# Shaping a minibinder against an actinomycete kinase

The target was a kinase from Actinomycetes, possibly a single domain of the full protein. Its binding site was a helical surface that mixed leucines, alanines, a proline and a tryptophan with charged residues, many of them arginines.

Target sequence: MTEDLAVAAPAPATVTDPRAGSYRVDAHHGEILQGVFVADGRLRRGLVTLPCPLYSTRATFLPTEDTGTTVRPAWRTKARRAADLTLARLGTPVPGGLLDITSDIPLCRGFGSSTADVTSAIGAVLAATGRRLSPAEVGALAVEAETASDSLMYGGRAVVFAHREGEPIEDLGELMPLSVLGFGTSPGGRGVDTLELPPARYTSWEIEAFRPLRGLLRRAVRDGDAGLLGRVATASTLLNQRHLPIPGLDDILAAARAAGAVGVQVAHSGDVAGLLFDATDAETPARLEFAATRLDVTETWQFETER

The starting design was a 67-residue minibinder that met this surface with two helices.

Starting sequence: MKKSLLELIQKMMKKYADKIKKNSTHKKLSDEYVDDDDDDDDDDDEIEEKFLKFLDKFDDLMDDFFK

Predicted complex (target, then binder):
Amino acid sequence: MTEDLAVAAPAPATVTDPRAGSYRVDAHHGEILQGVFVADGRLRRGLVTLPCPLYSTRATFLPTEDTGTTVRPAWRTKARRAADLTLARLGTPVPGGLLDITSDIPLCRGFGSSTADVTSAIGAVLAATGRRLSPAEVGALAVEAETASDSLMYGGRAVVFAHREGEPIEDLGELMPLSVLGFGTSPGGRGVDTLELPPARYTSWEIEAFRPLRGLLRRAVRDGDAGLLGRVATASTLLNQRHLPIPGLDDILAAARAAGAVGVQVAHSGDVAGLLFDATDAETPARLEFAATRLDVTETWQFETER
Amino acid sequence: MKKSLLELIQKMMKKYADKIKKNSTHKKLSDEYVDDDDDDDDDDDEIEEKFLKFLDKFDDLMDDFFK
Repeated sequence: MTEDLAVAAPAPATVTDPRAGSYRVDAHHGEILQGVFVADGRLRRGLVTLPCPLYSTRATFLPTEDTGTTVRPAWRTKARRAADLTLARLGTPVPGGLLDITSDIPLCRGFGSSTADVTSAIGAVLAATGRRLSPAEVGALAVEAETASDSLMYGGRAVVFAHREGEPIEDLGELMPLSVLGFGTSPGGRGVDTLELPPARYTSWEIEAFRPLRGLLRRAVRDGDAGLLGRVATASTLLNQRHLPIPGLDDILAAARAAGAVGVQVAHSGDVAGLLFDATDAETPARLEFAATRLDVTETWQFETER
Repeated sequence: MKKSLLELIQKMMKKYADKIKKNSTHKKLSDEYVDDDDDDDDDDDEIEEKFLKFLDKFDDLMDDFFK
């Protein structure tokens, strides 16, 4: 007889206190598009990130009289820093508090665990203090807390996001419903974030491709055209092979075509990749199942981008 | 690693980019007396359509490769 996992440990005191604020942030699942894009007359590194509600982080902040934030688990130091930076920005009489982080986001894979920790901590402090910040203000705090940030504060929107600055380059609009067959391309993930490199690391031919890819993605989102979005994502994946190659891409492309996926997408770091499908297509559940039989990978997962 | 679809596609992308740069430079030189600022806005739509047709060639290449 297996243990009844529905019987949970008592909630931490921070979760049940009426003074506590809580905020939940979904994971992300790599990128639809990654590259450099013209903004304000210069090239800036940017990502358009795929939202992933399969996993999430929830932060709960309980104000205390003590100066500074104590985080549980203690190793989530970026979240603690984000909470402290948020308190300092708000100018409220709250000097600090207790921050509890609960998360099922896999670490170091490209699911955005660090940004989810930071963003949820900011949101929890805002909720506990009755304050508001814009997504742009949250992005600025997130970059201060962790050096770079994903666009998680923009929810399910497709945003060309300058992840080093925590700023939107272009808000493309609401992402159409997609179904995703996710998988790992290697054991252990790729820990090195090559996006710390200057934009000049892209060749001129790669740079010339990013401009039309941005425009086609704008069209796809505007029109709800999952097929066109998938073509953009596949092109971005192919361009990214010079920077973070994934093993077996030919076989992945073959599986995608055999299953009728609209495209292939990859993370900018780690080892997460996915096959994209139109969530509104009645055949998508069967296509996902077939695609999973065609991939030679050790693990797969599935999700839809809309909750 | 055996020769792959990826190598073929990257060669096609390089040729596309080189063609766009040469056409843009040649067009600018030949149109020096014409107001080139107006043409740049229309060029974005043309570049997108040309790139979309280029993606059609990728699809054709992948169809042939995986037959």

Every structure and every effect on binding described here was computed, not measured. At each step, mutations were made in the best design so far, called the reference, and the result was compared with it.

Step 1. Given arginine in place of Lys14 and glutamate in place of Asp44, the binder was predicted to bind about as before. On its first helix, position 14 still lay against the target's Trp205, and on its second, position 44 kept a salt bridge to the target's Arg211. Both mutations preserved charge, which probably explained the tolerance. Neither was kept.

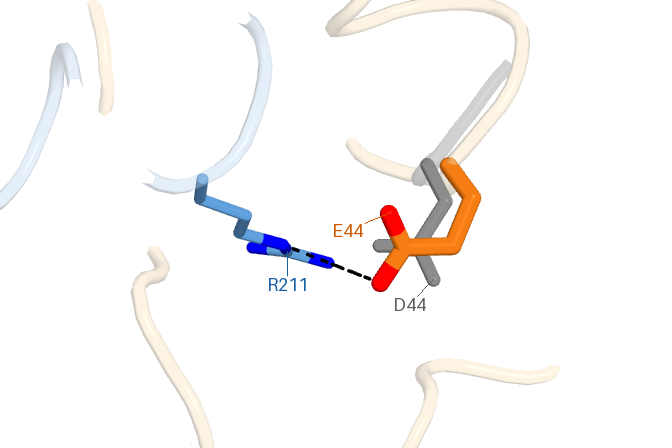
Glutamate in place of Asp44 beside the target's Arg211, with the old side chain gray, the new one orange and the target residue blue. In every panel, a dashed line is a polar contact in that particular model; some don't hold up in repeat predictions, and the text doesn't count them.

Step 2. With isoleucine in place of Leu6 and tyrosine in place of Glu48, the modelled grip weakened. Ile6, on the first helix, lost touch with the target's Leu238. Tyr48, on the second, rested on the target's Pro212 and Gly215 but gave up glutamate's salt bridges to Arg218 and Arg219. Either loss could have been responsible, and the pair was dropped.

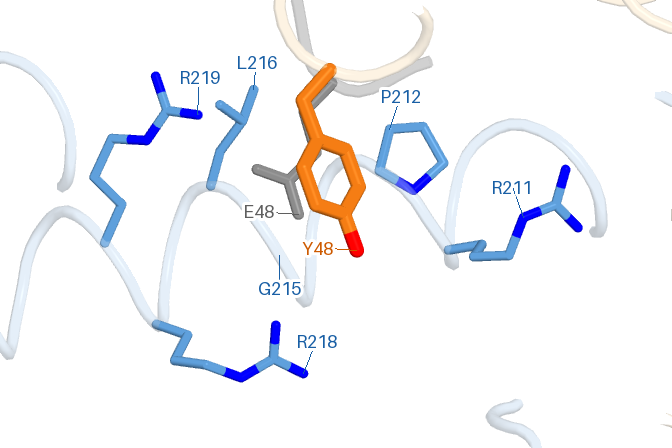
Tyrosine in place of Glu48, with target residues including Pro212, Gly215, Arg218 and Arg219.

Step 3. Predicted binding with proline in place of Ser4 remained comparable. Neither side chain made lasting contact with the target from this loop position, which may be why a rigid proline mattered little. The reference stayed unchanged.

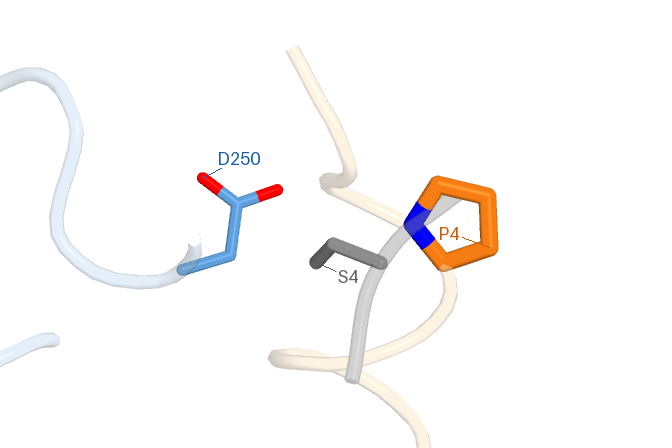
Proline in place of Ser4, shown with the target's Asp250.

Step 4. A binder given alanine in place of Lys14 and glutamine in place of Lys21 was expected to bind much the same. Ala14 no longer reached the target's Trp205. Lys21 had hydrogen-bonded to the target's Ser204 and leaned on Glu208, whereas glutamine only grazed Ser204. These lysine contacts therefore seemed dispensable, though the mutations were not adopted.

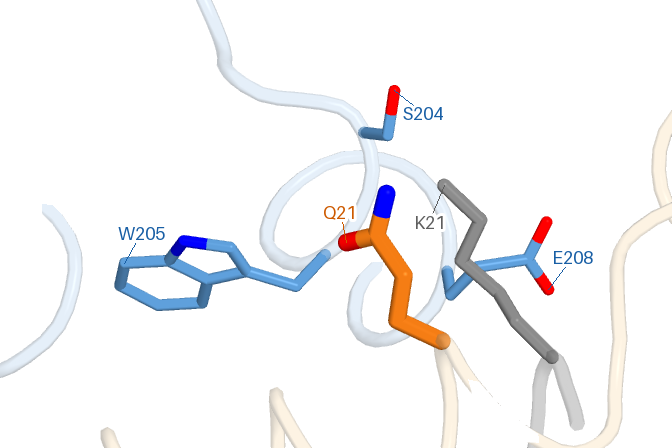
Glutamine in place of Lys21, with the target's Ser204, Trp205 and Glu208.

Step 5. With asparagine in place of Ser4, the computed grip was about the same. Like serine and proline, asparagine found no stable partner on the target, and serine stayed.

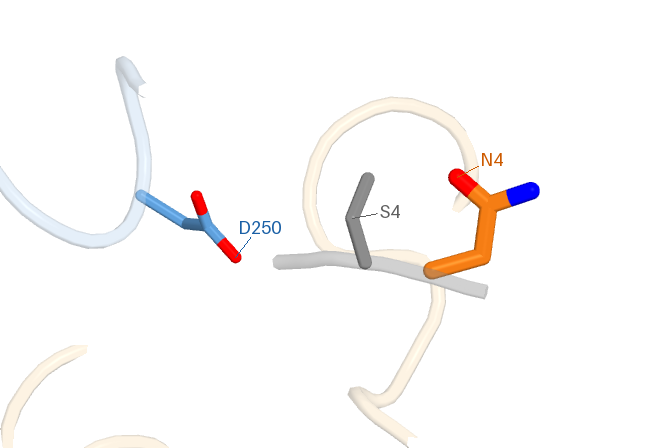
Asparagine in place of Ser4, shown with the target's Asp250.

Step 6. Predicted binding deteriorated with histidine in place of Glu48. The ring sat against the target's Pro212, Gly215 and Leu216, but the salt bridges to Arg218 and Arg219 disappeared. Because this mutation came alone, it suggested more directly than step 2 that negative charge was worth more here than extra packing. Glutamate was retained.

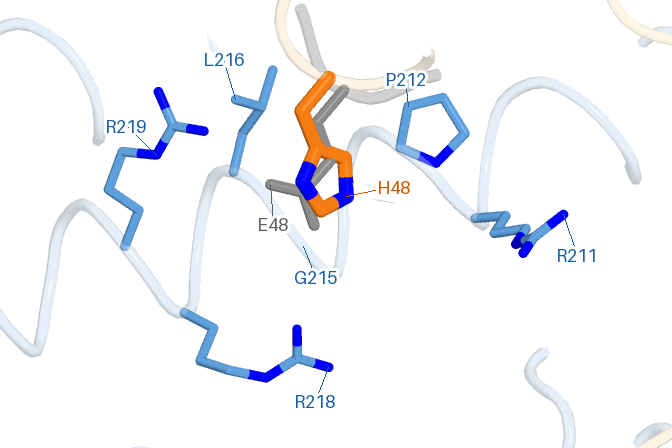
Histidine in place of Glu48, with target residues including Pro212, Leu216, Arg218 and Arg219.

Step 7. Given aspartate in place of Leu52, the binder was predicted to bind worse. From the second helix, leucine had brushed the target's Leu216, Arg219, Leu228 and Arg231. Aspartate formed a salt bridge with Arg219, but the binder shifted and its Asp44 parted from the target's Arg211. A charge may have been a poor match for this partly greasy spot, and it was discarded.

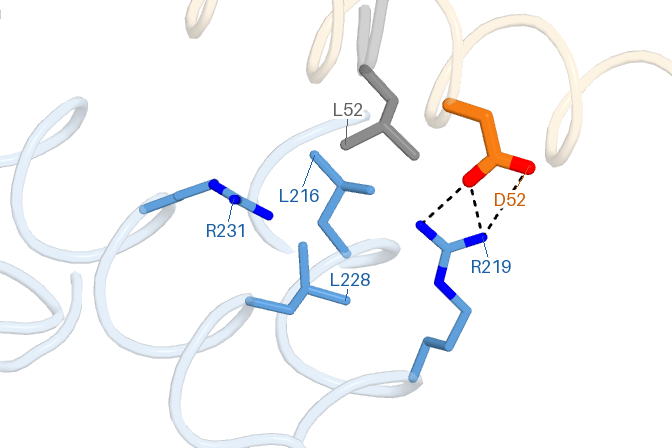
Aspartate in place of Leu52, with the target's Leu216, Arg219, Leu228 and Arg231.

Step 8. With phenylalanine in place of Met13, the modelled grip strengthened. This first-helix methionine had nestled against the target's Trp205, Ala235 and Leu239. Phenylalanine kept Trp205 and Leu239 and exchanged Ala235 for Ala209. A stiff aromatic ring plausibly filled this hydrophobic patch better than a flexible chain. This design became the reference.

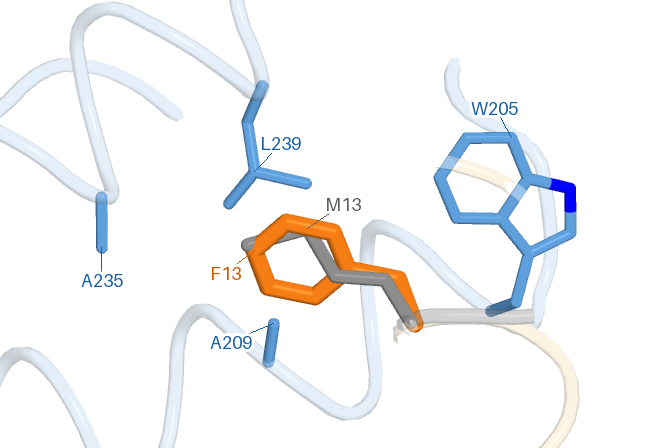
Phenylalanine in place of Met13, with the target's Trp205, Ala209, Ala235 and Leu239.

Step 9. Computed binding deteriorated with isoleucine in place of Glu48 and tyrosine in place of Asp56. Ile48 still touched the target's Gly215 and Leu216 but could not pair with Arg219. Farther along the second helix, Tyr56 lay against the target's Arg231, where aspartate had made a salt bridge. Lost charge pairing was the likely cause, although each mutation's share was unknown. Neither was carried forward.

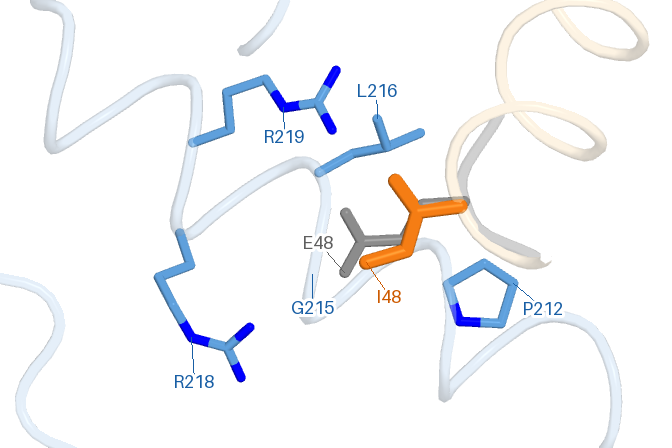
Isoleucine in place of Glu48, with target residues including Gly215, Leu216 and Arg219.

Step 10. Given lysine in place of Ser24, the binder was expected to bind no differently. Serine, on the first helix, had no regular partner on the target. Lysine made a salt bridge to the target's Glu208 but also approached the positive Arg211, so attraction and repulsion may have cancelled. The reference stood.

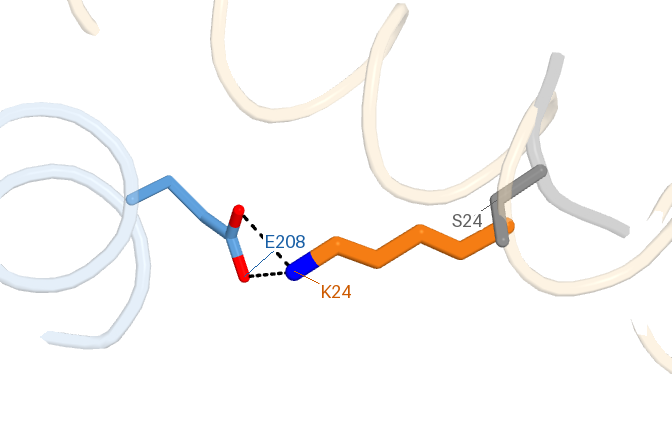
Lysine in place of Ser24, with the target's Glu208.

Step 11. With tyrosine in place of Gln10 and isoleucine in place of Phe58, the predicted grip improved. In the reference, Gln10 on the first helix rested on the target's Trp205. Tyrosine kept that contact, extended to the target's Leu238 and Arg242, and hydrogen-bonded to their backbone. On the second helix, Ile58 only skimmed that same Leu238, against which phenylalanine had packed. Tyrosine's reach offered a plausible explanation, but neither mutation was tested alone. Both entered the reference.

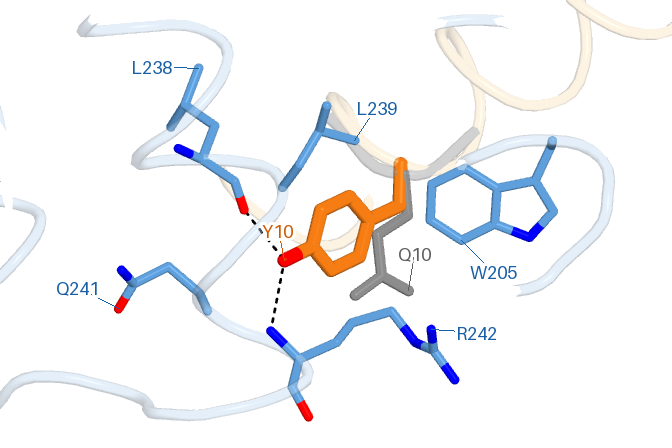
Tyrosine in place of Gln10, with target residues including Trp205, Leu238 and Arg242.

Step 12. Modelled binding remained comparable with phenylalanine in place of Met62 and leucine in place of Phe66. Near the end of the second helix, position 62 added the target's Asp250 and Ala254 to its contacts with Leu253 and Arg257. Position 66, which had covered that same patch, kept only Ala254. The ring seemed to do similar work from either position, and the reference was retained.

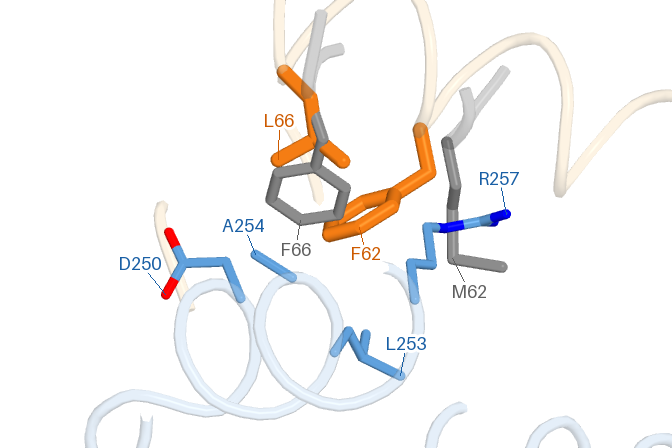
Phenylalanine in place of Met62 and leucine in place of Phe66, with the target's Asp250, Leu253, Ala254 and Arg257.

Step 13. Given arginine in place of Leu55, the binder was predicted to bind far worse. This second-helix leucine had lain against the target's Arg231. The mutant could not be placed reliably on the target, so no new contacts could explain the result. A long, positive side chain may have been both crowded and repelled there. Leucine stayed.

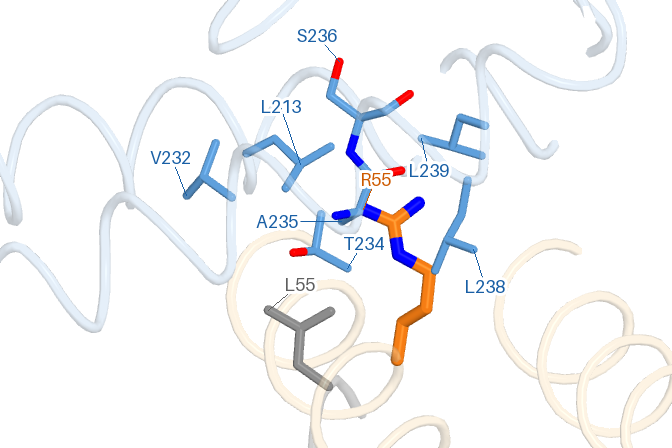
Arginine in place of Leu55, overlaid on the reference's pose, with target residues including Leu213, Val232, Ala235 and Leu239.

Step 14. With leucine in place of Phe66, this time alone, the computed grip was about the same. Leucine still met the target's Asp250, Leu253 and Ala254, though not Arg257, so a smaller hydrophobic side chain appeared sufficient. The mutation was not kept.

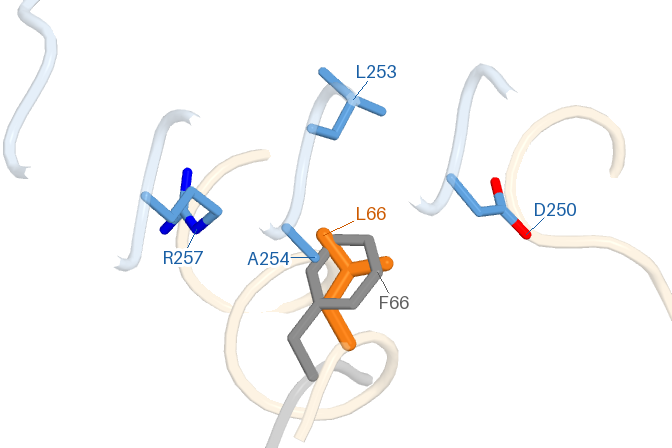
Leucine in place of Phe66, with the target's Asp250, Leu253, Ala254 and Arg257.

The best design was the one from step 11, carrying tyrosine in place of Gln10, phenylalanine in place of Met13 and isoleucine in place of Phe58. It was predicted to bind far better than the start, and its interface was modelled with confidence.

Final sequence: MKKSLLELIYKMFKKYADKIKKNSTHKKLSDEYVDDDDDDDDDDDEIEEKFLKFLDKIDDLMDDFFK

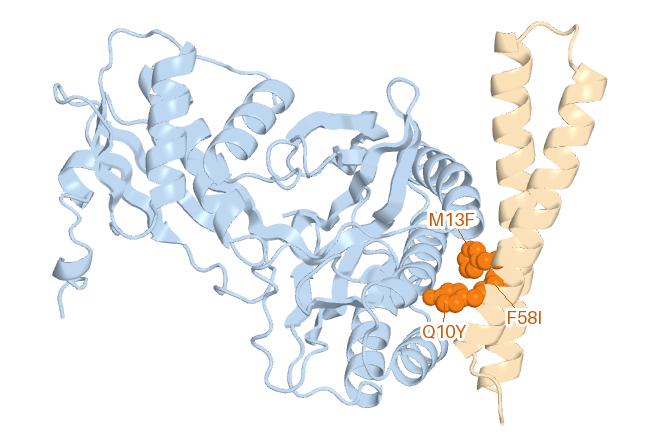
The final complex, with the target pale blue, the binder pale orange and the side chains that differ from the start as orange spheres.

On the binder's first helix, the predictions favored aromatic side chains around the target's Trp205: phenylalanine at 13 and, together with isoleucine at 58 on the other helix, tyrosine at 10. On the second helix, they favored acids facing the target's arginines, most clearly Glu48 opposite Arg219. The binder's Asp44, Glu49, Asp56, Asp59 and Asp63 also formed salt bridges, while its Ile47 and Phe51 covered the target's Pro212, though none of these was tested alone. Leucine was preferred to the charged residues tried at binder positions 52 and 55, and either phenylalanine or leucine served at 66. Positions 4, 14, 21 and 24 tolerated the changes tried.

The predictions argued against trading the binder's Glu48 for an uncharged side chain, against aspartate at 52 and, most strongly, against arginine at 55. A new salt bridge was not enough to improve predicted binding, probably because a charge also had to suit its surroundings.